Biochemist: The surface this binder covers is mostly one helix of the target, edged by two loops. The target is a DUF1937 domain-containing protein from a viral metagenome, and the binder is an 80-residue miniprotein.

Target sequence: MDKKIVYLAIPYSHPDPDIRKMRFELANKMAAKLLEEEFNVLSPISHSHPISLYMENSNDSDYWTKNSLEFLKFCDELIVYCLPGWEGSKGVAKEIEFAKAKGIPIRYLEG

Starting binder: MTREEKKAIIREALPGISEEKLEELYEKYAKGLDEDMAAEPDELNTPEGKKEYLQILAIMAKQFPELAKKYREERRRRRQ

In silico complex, binder last:
Amino acid sequence: MDKKIVYLAIPYSHPDPDIRKMRFELANKMAAKLLEEEFNVLSPISHSHPISLYMENSNDSDYWTKNSLEFLKFCDELIVYCLPGWEGSKGVAKEIEFAKAKGIPIRYLEG
Amino acid sequence: MTREEKKAIIREALPGISEEKLEELYEKYAKGLDEDMAAEPDELNTPEGKKEYLQILAIMAKQFPELAKKYREERRRRRQ
Repeated sequence: MDKKIVYLAIPYSHPDPDIRKMRFELANKMAAKLLEEEFNVLSPISHSHPISLYMENSNDSDYWTKNSLEFLKFCDELIVYCLPGWEGSKGVAKEIEFAKAKGIPIRYLEG
Repeated sequence: MTREEKKAIIREALPGISEEKLEELYEKYAKGLDEDMAAEPDELNTPEGKKEYLQILAIMAKQFPELAKKYREERRRRRQ
């Protein structure tokens, strides 16, 4: 059985830094769970959050979305982690739009 | 916020939660919400900010209780 490469989308941007940290932690925990279920996992928030701590303009969500979409096009499935705020997330909306346009299957996970 | 408003927020985040579990999450995480948020900047200490914080905390508490405890304790320490 070949392993699927899954892209884990989660809302991240928020004015409260504690909410951003909590979203980051939940992304890590869900990514770990998916790895234990034998998926190959790309978790953009797990990647970007620690890197952003070393960047001057770290809160530019358009930059991070553009960066992440370059990797989504190589994934077999988009998984949306439906944490509170996901429906209003511009980044998640762009990821969903991209997946639909490219024919990448979308699965929704409840929080 | 009132007790019933806080419980409604948790119910929205965790549809199908039992009344017993709802009371547990209320006592552990929602009862002190107004006090925990009072130390935050005005732009975060709003009805919307309280709702968003309580909802993610409730989800975290159901699945990862040690993380939820960590973040509640971190916010409470900032009050001191």

What does the binder meet there?

Structural biologist: The target's helix offers greasy M22 and L26 among charged K21, R23, E25 and K29. One loop brings H14, P15 and D16, with D18 close by; the other brings L83 and P84, and G111 lies at the chain's end. The binder lays its third helix and the start of its fourth across this. Everything here is computed: a model predicts both the structures and how well each mutant binds, and nothing has been measured.

Biochemist: Take L44K with I56R. L44, in a loop, packs against the target's P15 and D16; I56, on helix 3, sits on M22, R23 and L26. Briefly: L44K plus I56R and predicted binding?

Structural biologist: Impairs it, by a large margin, so the incumbent stays. The model can't place the mutant reliably, so its contacts can't be read. Probably a charged side chain suits I56's greasy surroundings poorly, but the pair can't be separated.

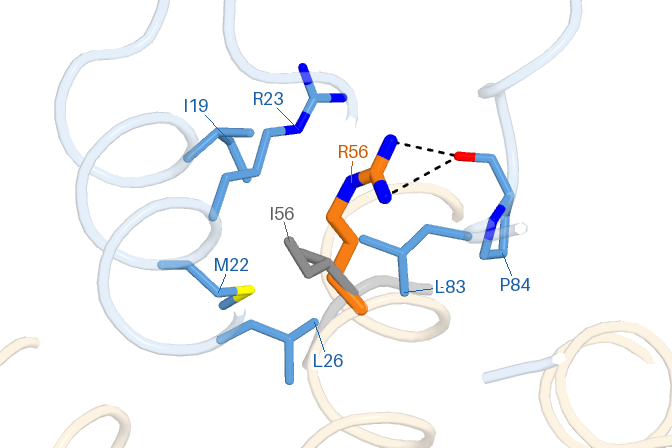
I56R, with the old side chain gray, the new one orange and the target's I19, M22, R23, L26, L83 and P84 blue. The close-ups each come from a single predicted structure, whose polar contacts are dashed; a bond that most other predictions lack is treated as absent in the text.

Biochemist: Next, L44M with L57M. L44 touches the target's P15 and D16, and L57, on helix 3, touches M22. Is predicted binding to the target worse or better with this pair?

Structural biologist: Worse; the incumbent stays. M44 keeps D16 but loses P15, and M57 only grazes M22. The thinner packing may explain the drop, though not which mutation matters more.

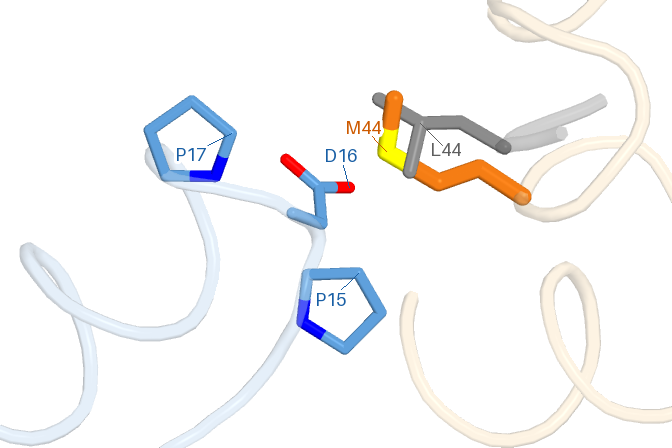
L44M beside the target's P15, D16 and P17.

Biochemist: Now L67F with R75I, both on helix 4. L67 packs on the target's E25 and K29; R75 forms salt bridges with D16 and D18. Does the pair make this binder stickier to the target, by prediction?

Structural biologist: No, far less sticky, and the incumbent stays. Again the predicted pose is too uncertain to read. Isoleucine can't pair with the two aspartates, which is a likely part of the loss, but L67F came along with it.

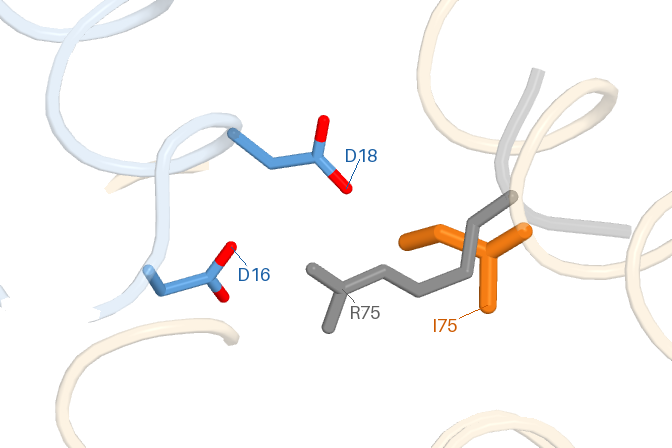
R75I beside the target's D16 and D18.

Biochemist: R78M stands alone. R78, further along helix 4, has a salt bridge with the target's D18. I'm curious, and would appreciate your insight, about whether R78M is predicted to leave the target bound more firmly than the incumbent does.

Structural biologist: No, less firmly, so the incumbent stays. M78 makes no lasting contact with the target. Methionine has no charge to offer D18, which probably accounts for the loss.

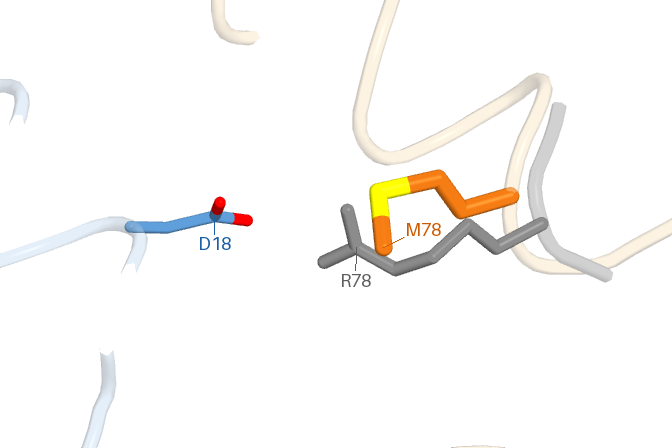
R78M beside the target's D18.

Biochemist: And R75G alone, removing the side chain that bridges to the target's D16 and D18? Briefly: R75G and predicted binding?

Structural biologist: Impairs it; the incumbent stays. G75 reaches nothing on the target, and L44 also loses P15. With no other mutation present, the missing positive charge is the likeliest cause.

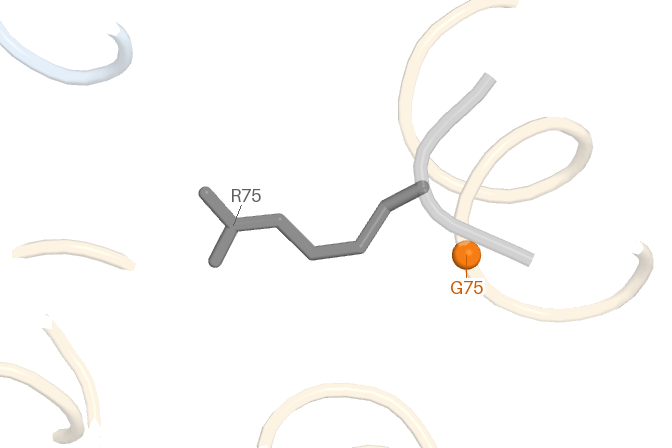
R75G, with the old binder laid onto the new pose; no target residue is close enough to be drawn.

Biochemist: On helix 3, Q55K with I56V. Q55 rests on the target's P84, and I56 on M22, R23 and L26. Is predicted binding worse or better with these two?

Structural biologist: Worse, by a lot, and the incumbent stays. K55 still touches P84. V56 reaches M22 and P84 but gives up R23 and L26, perhaps because valine is smaller. These contacts don't fully explain so large a drop.

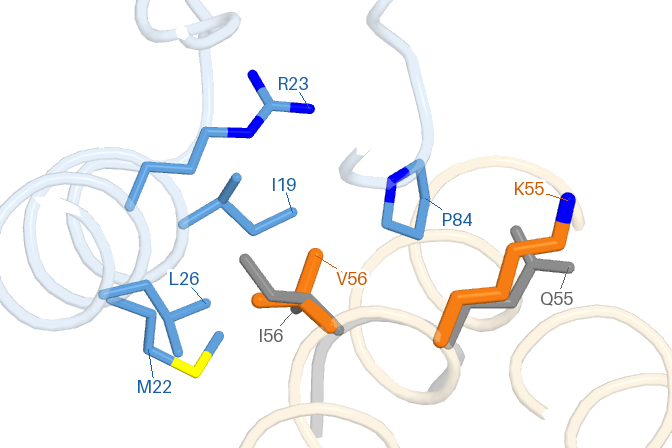
Q55K and I56V beside the target's I19, M22, R23, L26 and P84.

Biochemist: K62R with Y71F, then. K62, on helix 3, has no steady contact with the target. Y71, on helix 4, packs on K21, M22 and E25 and hydrogen-bonds to E25. Does this pair make the binder stickier, by prediction?

Structural biologist: Yes, stickier. Both mutations are carried forward in a new incumbent. R62's side chain hydrogen-bonds to the backbone of the target's G111, while F71 keeps all three packing contacts without the hydrogen bond. Perhaps the aromatic ring matters more than the hydroxyl, but the gain can't be divided between the two.

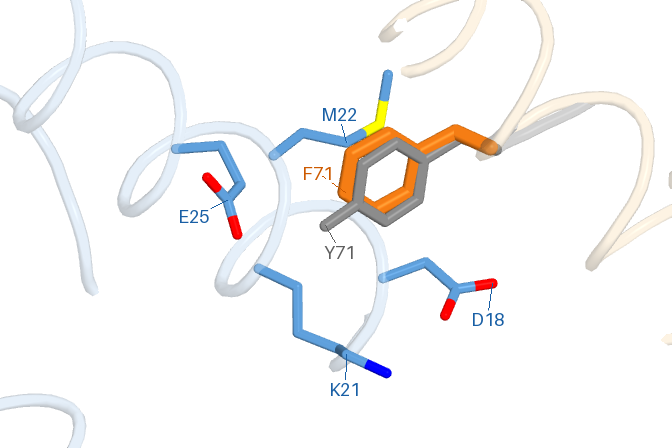
Y71F beside the target's D18, K21, M22 and E25.

Biochemist: From that incumbent, Q55Y with M60L, both on helix 3. Q55 touches the target's P84; M60 touches M22 and L26. I'd value your view on whether the pair is predicted to leave the target bound more firmly than the incumbent does.

Structural biologist: No, less firmly; the incumbent stays. Y55 remains on P84, L60 keeps M22 but not L26, and I59 loses G111. The contacts don't show which mutation is to blame.

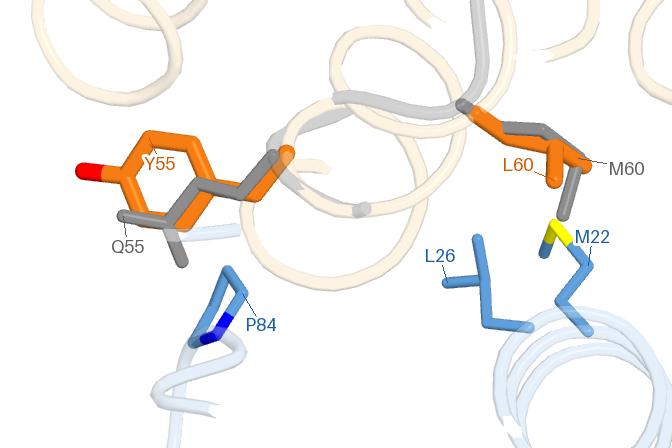
Q55Y and M60L beside the target's M22, L26 and P84.

Biochemist: E74A, on helix 4, where E74 only grazes the target's K21. Briefly: E74A and predicted binding?

Structural biologist: No real effect, so the incumbent stays. A74 has no steady contact with the target. The glutamate's touch was so light that there was probably little to lose.

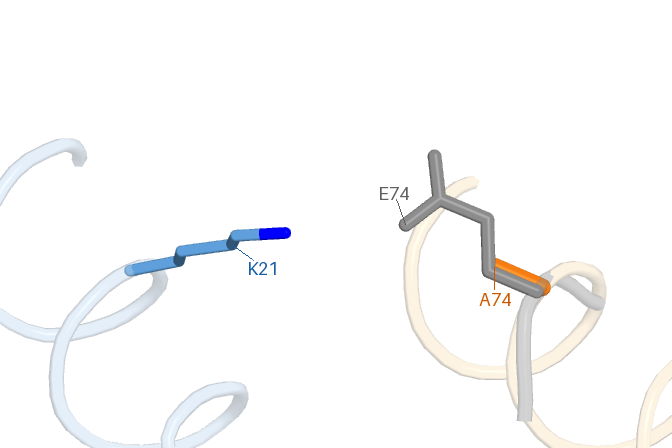
E74A beside the target's K21.

Biochemist: L67Y with R75N: L67 packs on the target's E25 and K29, and R75 bridges to D16 and D18. Is predicted binding worse or better?

Structural biologist: Worse; the incumbent stays. Y67 holds E25 but loses K29, and N75 just brushes D18. Asparagine is polar but uncharged, so losing the salt bridges is a likely contributor, alongside whatever L67Y does.

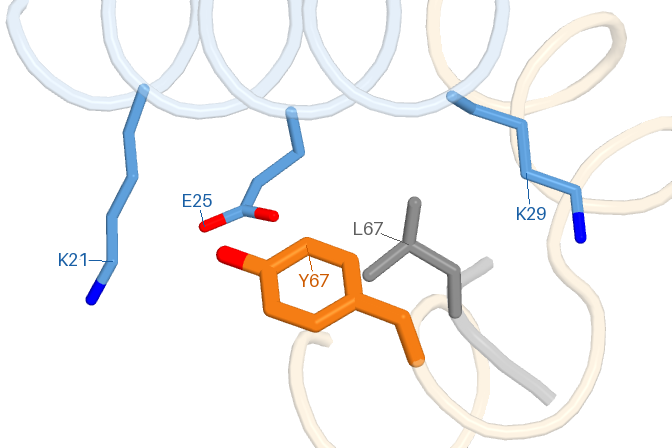
L67Y beside the target's K21, E25 and K29.

Biochemist: Y53M with Q63L, on helix 3. Y53 packs on the target's M22, and Q63 lightly touches Y81 and G111. Does this make the binder stickier, by prediction?

Structural biologist: No, much less sticky, and the incumbent stays. M53 shifts to I19, L63 skims Y81, and R62 loses its hydrogen bond to G111. Losing the aromatic ring at 53 may hurt, but the pair hides each share.

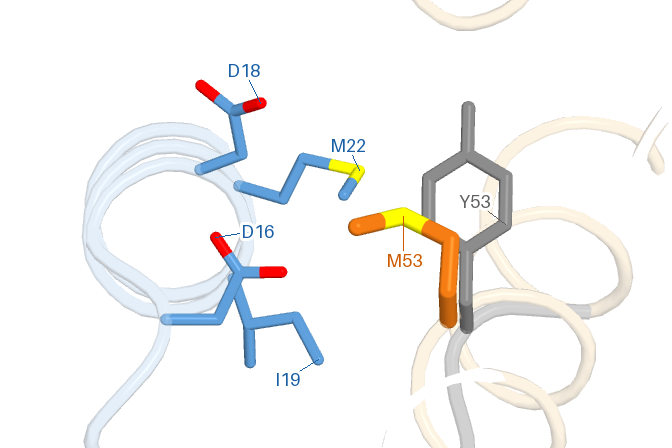
Y53M beside the target's D16, D18, I19 and M22.

Biochemist: Y53F with L67F keeps a ring at 53. Y53 touches the target's M22; L67 touches E25 and K29. Is this mutant predicted to hold the target more firmly than the incumbent does?

Structural biologist: No, far less firmly; the incumbent stays. F53 packs on I19 and M22, and F67 on K21 and E25, but F71 loses K21 and E25. Perhaps the bulkier ring at 67 displaces F71, though Y53F can't be cleared.

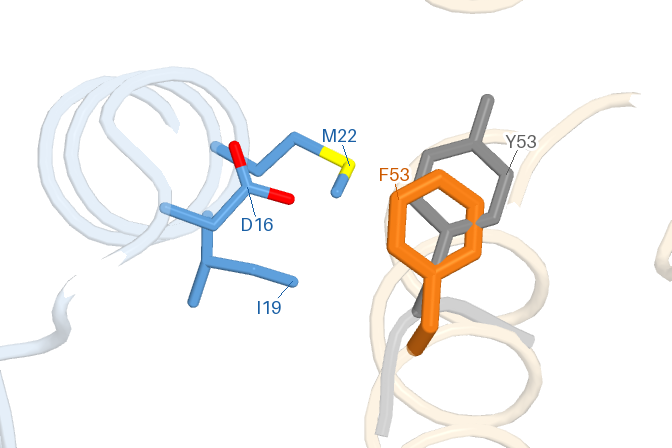
Y53F beside the target's D16, I19 and M22.

Biochemist: E52D, alone. E52, on helix 3, packs on the target's H14 and hydrogen-bonds to it. Briefly: E52D and predicted binding?

Structural biologist: Improves it, so E52D joins the incumbent. D52 keeps both the packing and the hydrogen bond to H14. The negative charge is retained on a shorter side chain, but the contacts don't show why that should be better.

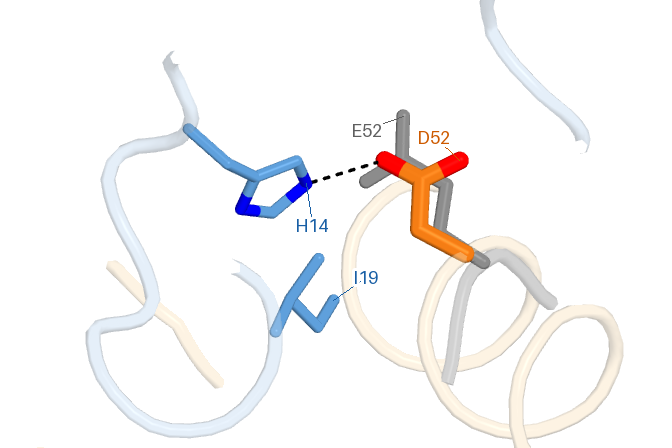
E52D beside the target's H14 and I19.

Biochemist: I56L, alone. In this incumbent I56 packs on the target's I19, M22, R23 and L26. Is predicted binding worse or better with I56L?

Structural biologist: Neither; it's about the same, and the incumbent stays. L56 keeps I19, M22 and L26 and loses only R23. Leucine is as greasy as isoleucine and similar in size, which probably explains the tie.

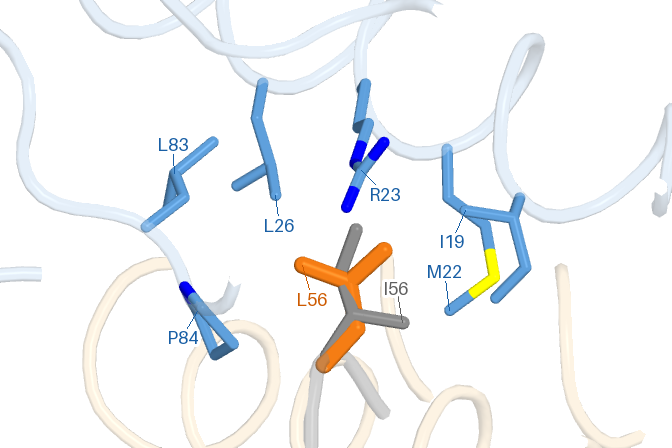
I56L beside the target's I19, M22, R23, L26, L83 and P84.

Biochemist: I56D with F64H. I56 has those same four contacts, and F64, in the loop after helix 3, packs on the target's L26 and K29. Does the pair make the binder stickier, by prediction?

Structural biologist: No, less sticky; the incumbent stays. D56 gains a salt bridge with R23 but loses I19 and L26, and H64 finds no steady contact. The new charge pair probably doesn't repay the lost greasy packing.

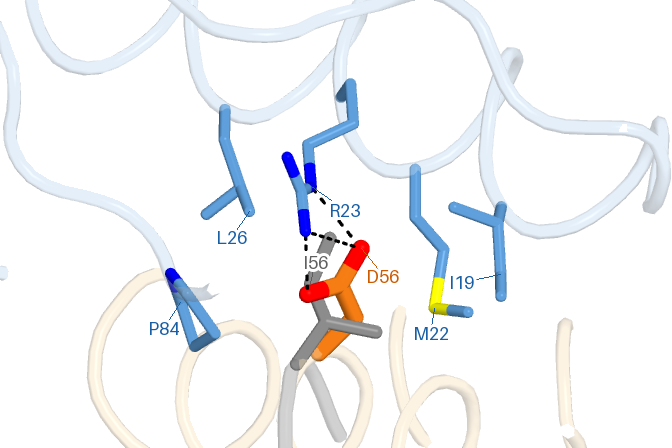
I56D beside the target's I19, M22, R23, L26 and P84.

Biochemist: M60H with Q63I: M60 packs on the target's M22 and L26, and Q63 brushes Y81 and G111. I'd like your insight on whether this is predicted to bind more firmly than the incumbent.

Structural biologist: No, far less firmly, so the incumbent stays. H60 keeps both contacts and its side chain hydrogen-bonds to M22's backbone; I63 barely meets Y81. Elsewhere Q55 loses P84 and L57 loses M22. A polar ring may suit this greasy patch poorly, but Q63I is equally suspect.

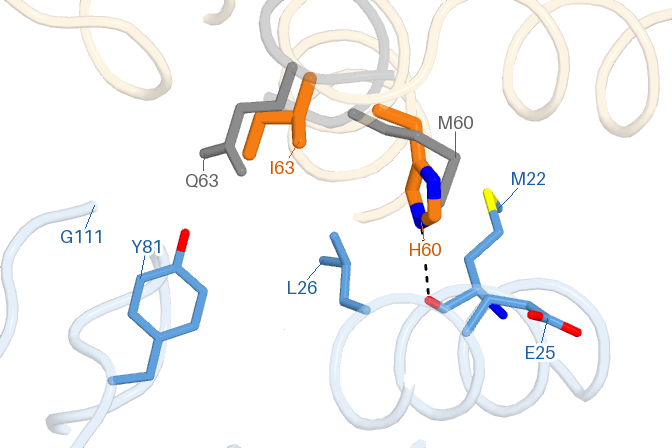
M60H and Q63I beside the target's M22, E25, L26, Y81 and G111.

Biochemist: D52N, at the residue that packs on the target's H14 and hydrogen-bonds to it. Briefly: D52N and predicted binding?

Structural biologist: Impairs it; the incumbent keeps D52. N52 still hydrogen-bonds to H14 but no longer packs on it. Asparagine also lacks the negative charge, which may matter beside a histidine.

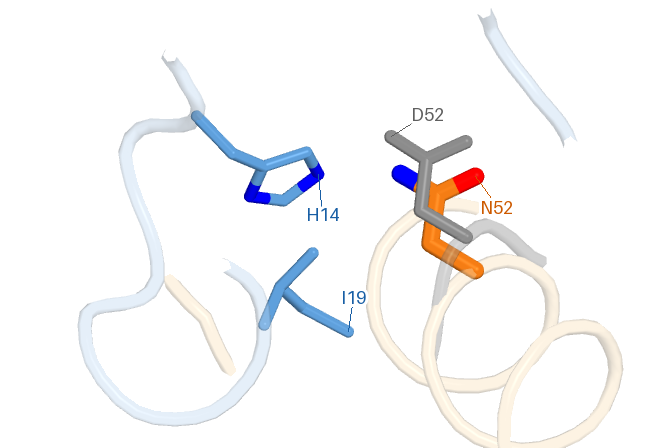
D52N beside the target's H14 and I19.

Biochemist: I56K with F71M. I56 packs on the target's I19, M22, R23 and L26, and F71 on K21, M22 and E25. Is predicted binding worse or better?

Structural biologist: Worse, by a wide margin; the incumbent stays. The model settles on no trustworthy pose. Lysine's charge probably fits poorly among greasy neighbors, and F71M removes a ring, so either could contribute.

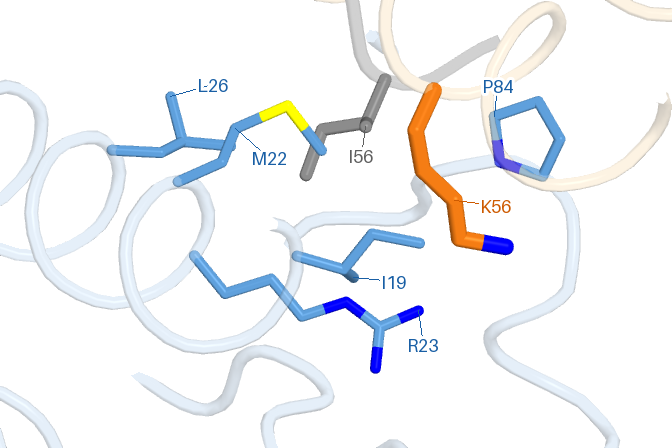
I56K beside the target's I19, M22, R23, L26 and P84.

Biochemist: M60L with F64M. M60 packs on the target's M22 and L26, and F64 on L26 and K29. Does this pair make the binder stickier, by prediction?

Structural biologist: Yes, stickier, and both mutations are carried forward. L60 keeps M22 and L26, while M64 keeps L26 and K29 and adds E25. Both new side chains are greasy, as this patch seems to like, but the credit is shared.

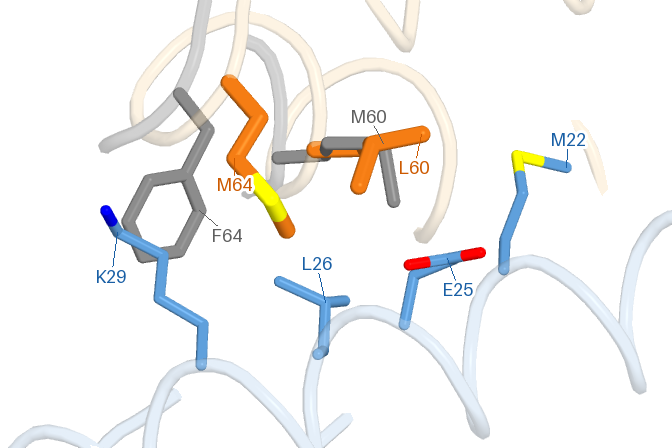
M60L and F64M beside the target's M22, E25, L26 and K29.

Biochemist: So which design is the overall best?

Structural biologist: This last one, carrying E52D, M60L, K62R, F64M and Y71F. It is predicted to bind far better than the start.

Final binder: MTREEKKAIIREALPGISEEKLEELYEKYAKGLDEDMAAEPDELNTPEGKKDYLQILAILARQMPELAKKFREERRRRRQ

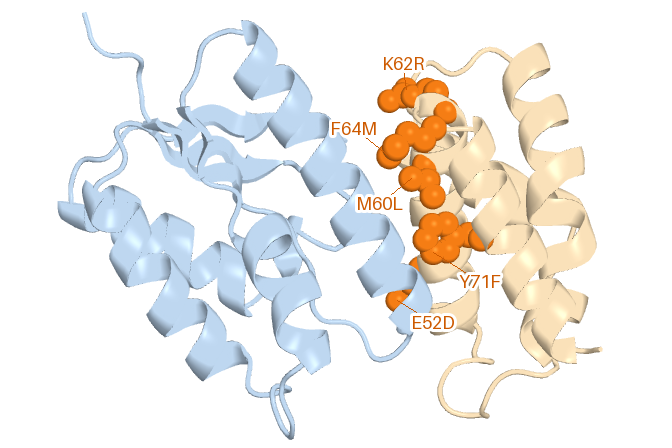
The whole final complex, target pale blue and binder pale orange, with the side chains that differ from the start as orange spheres.

Biochemist: What does this target want from a binder?

Structural biologist: The predictions favor a greasy center with charges at its edge. Position 56 should be isoleucine or leucine, against the target's I19, M22 and L26; every mutant with a charge there does worse, though always alongside a second mutation. Leucine at 60 and methionine at 64 suit the same patch as a pair.

At the edge, keep arginine at 75 and 78 for D16 and D18; single mutations support both. Keep an acid at 52 for H14, preferably aspartate.

The rest is less certain, because those mutations came in pairs. Phenylalanine at 71 and arginine at 62 look favorable together. Leucine at 44, 57 and 67, tyrosine at 53, and glutamine at 55 and 63 are safest left alone, since every mutant that changes them is predicted to do worse. Position 74 looks free to vary, at least to alanine.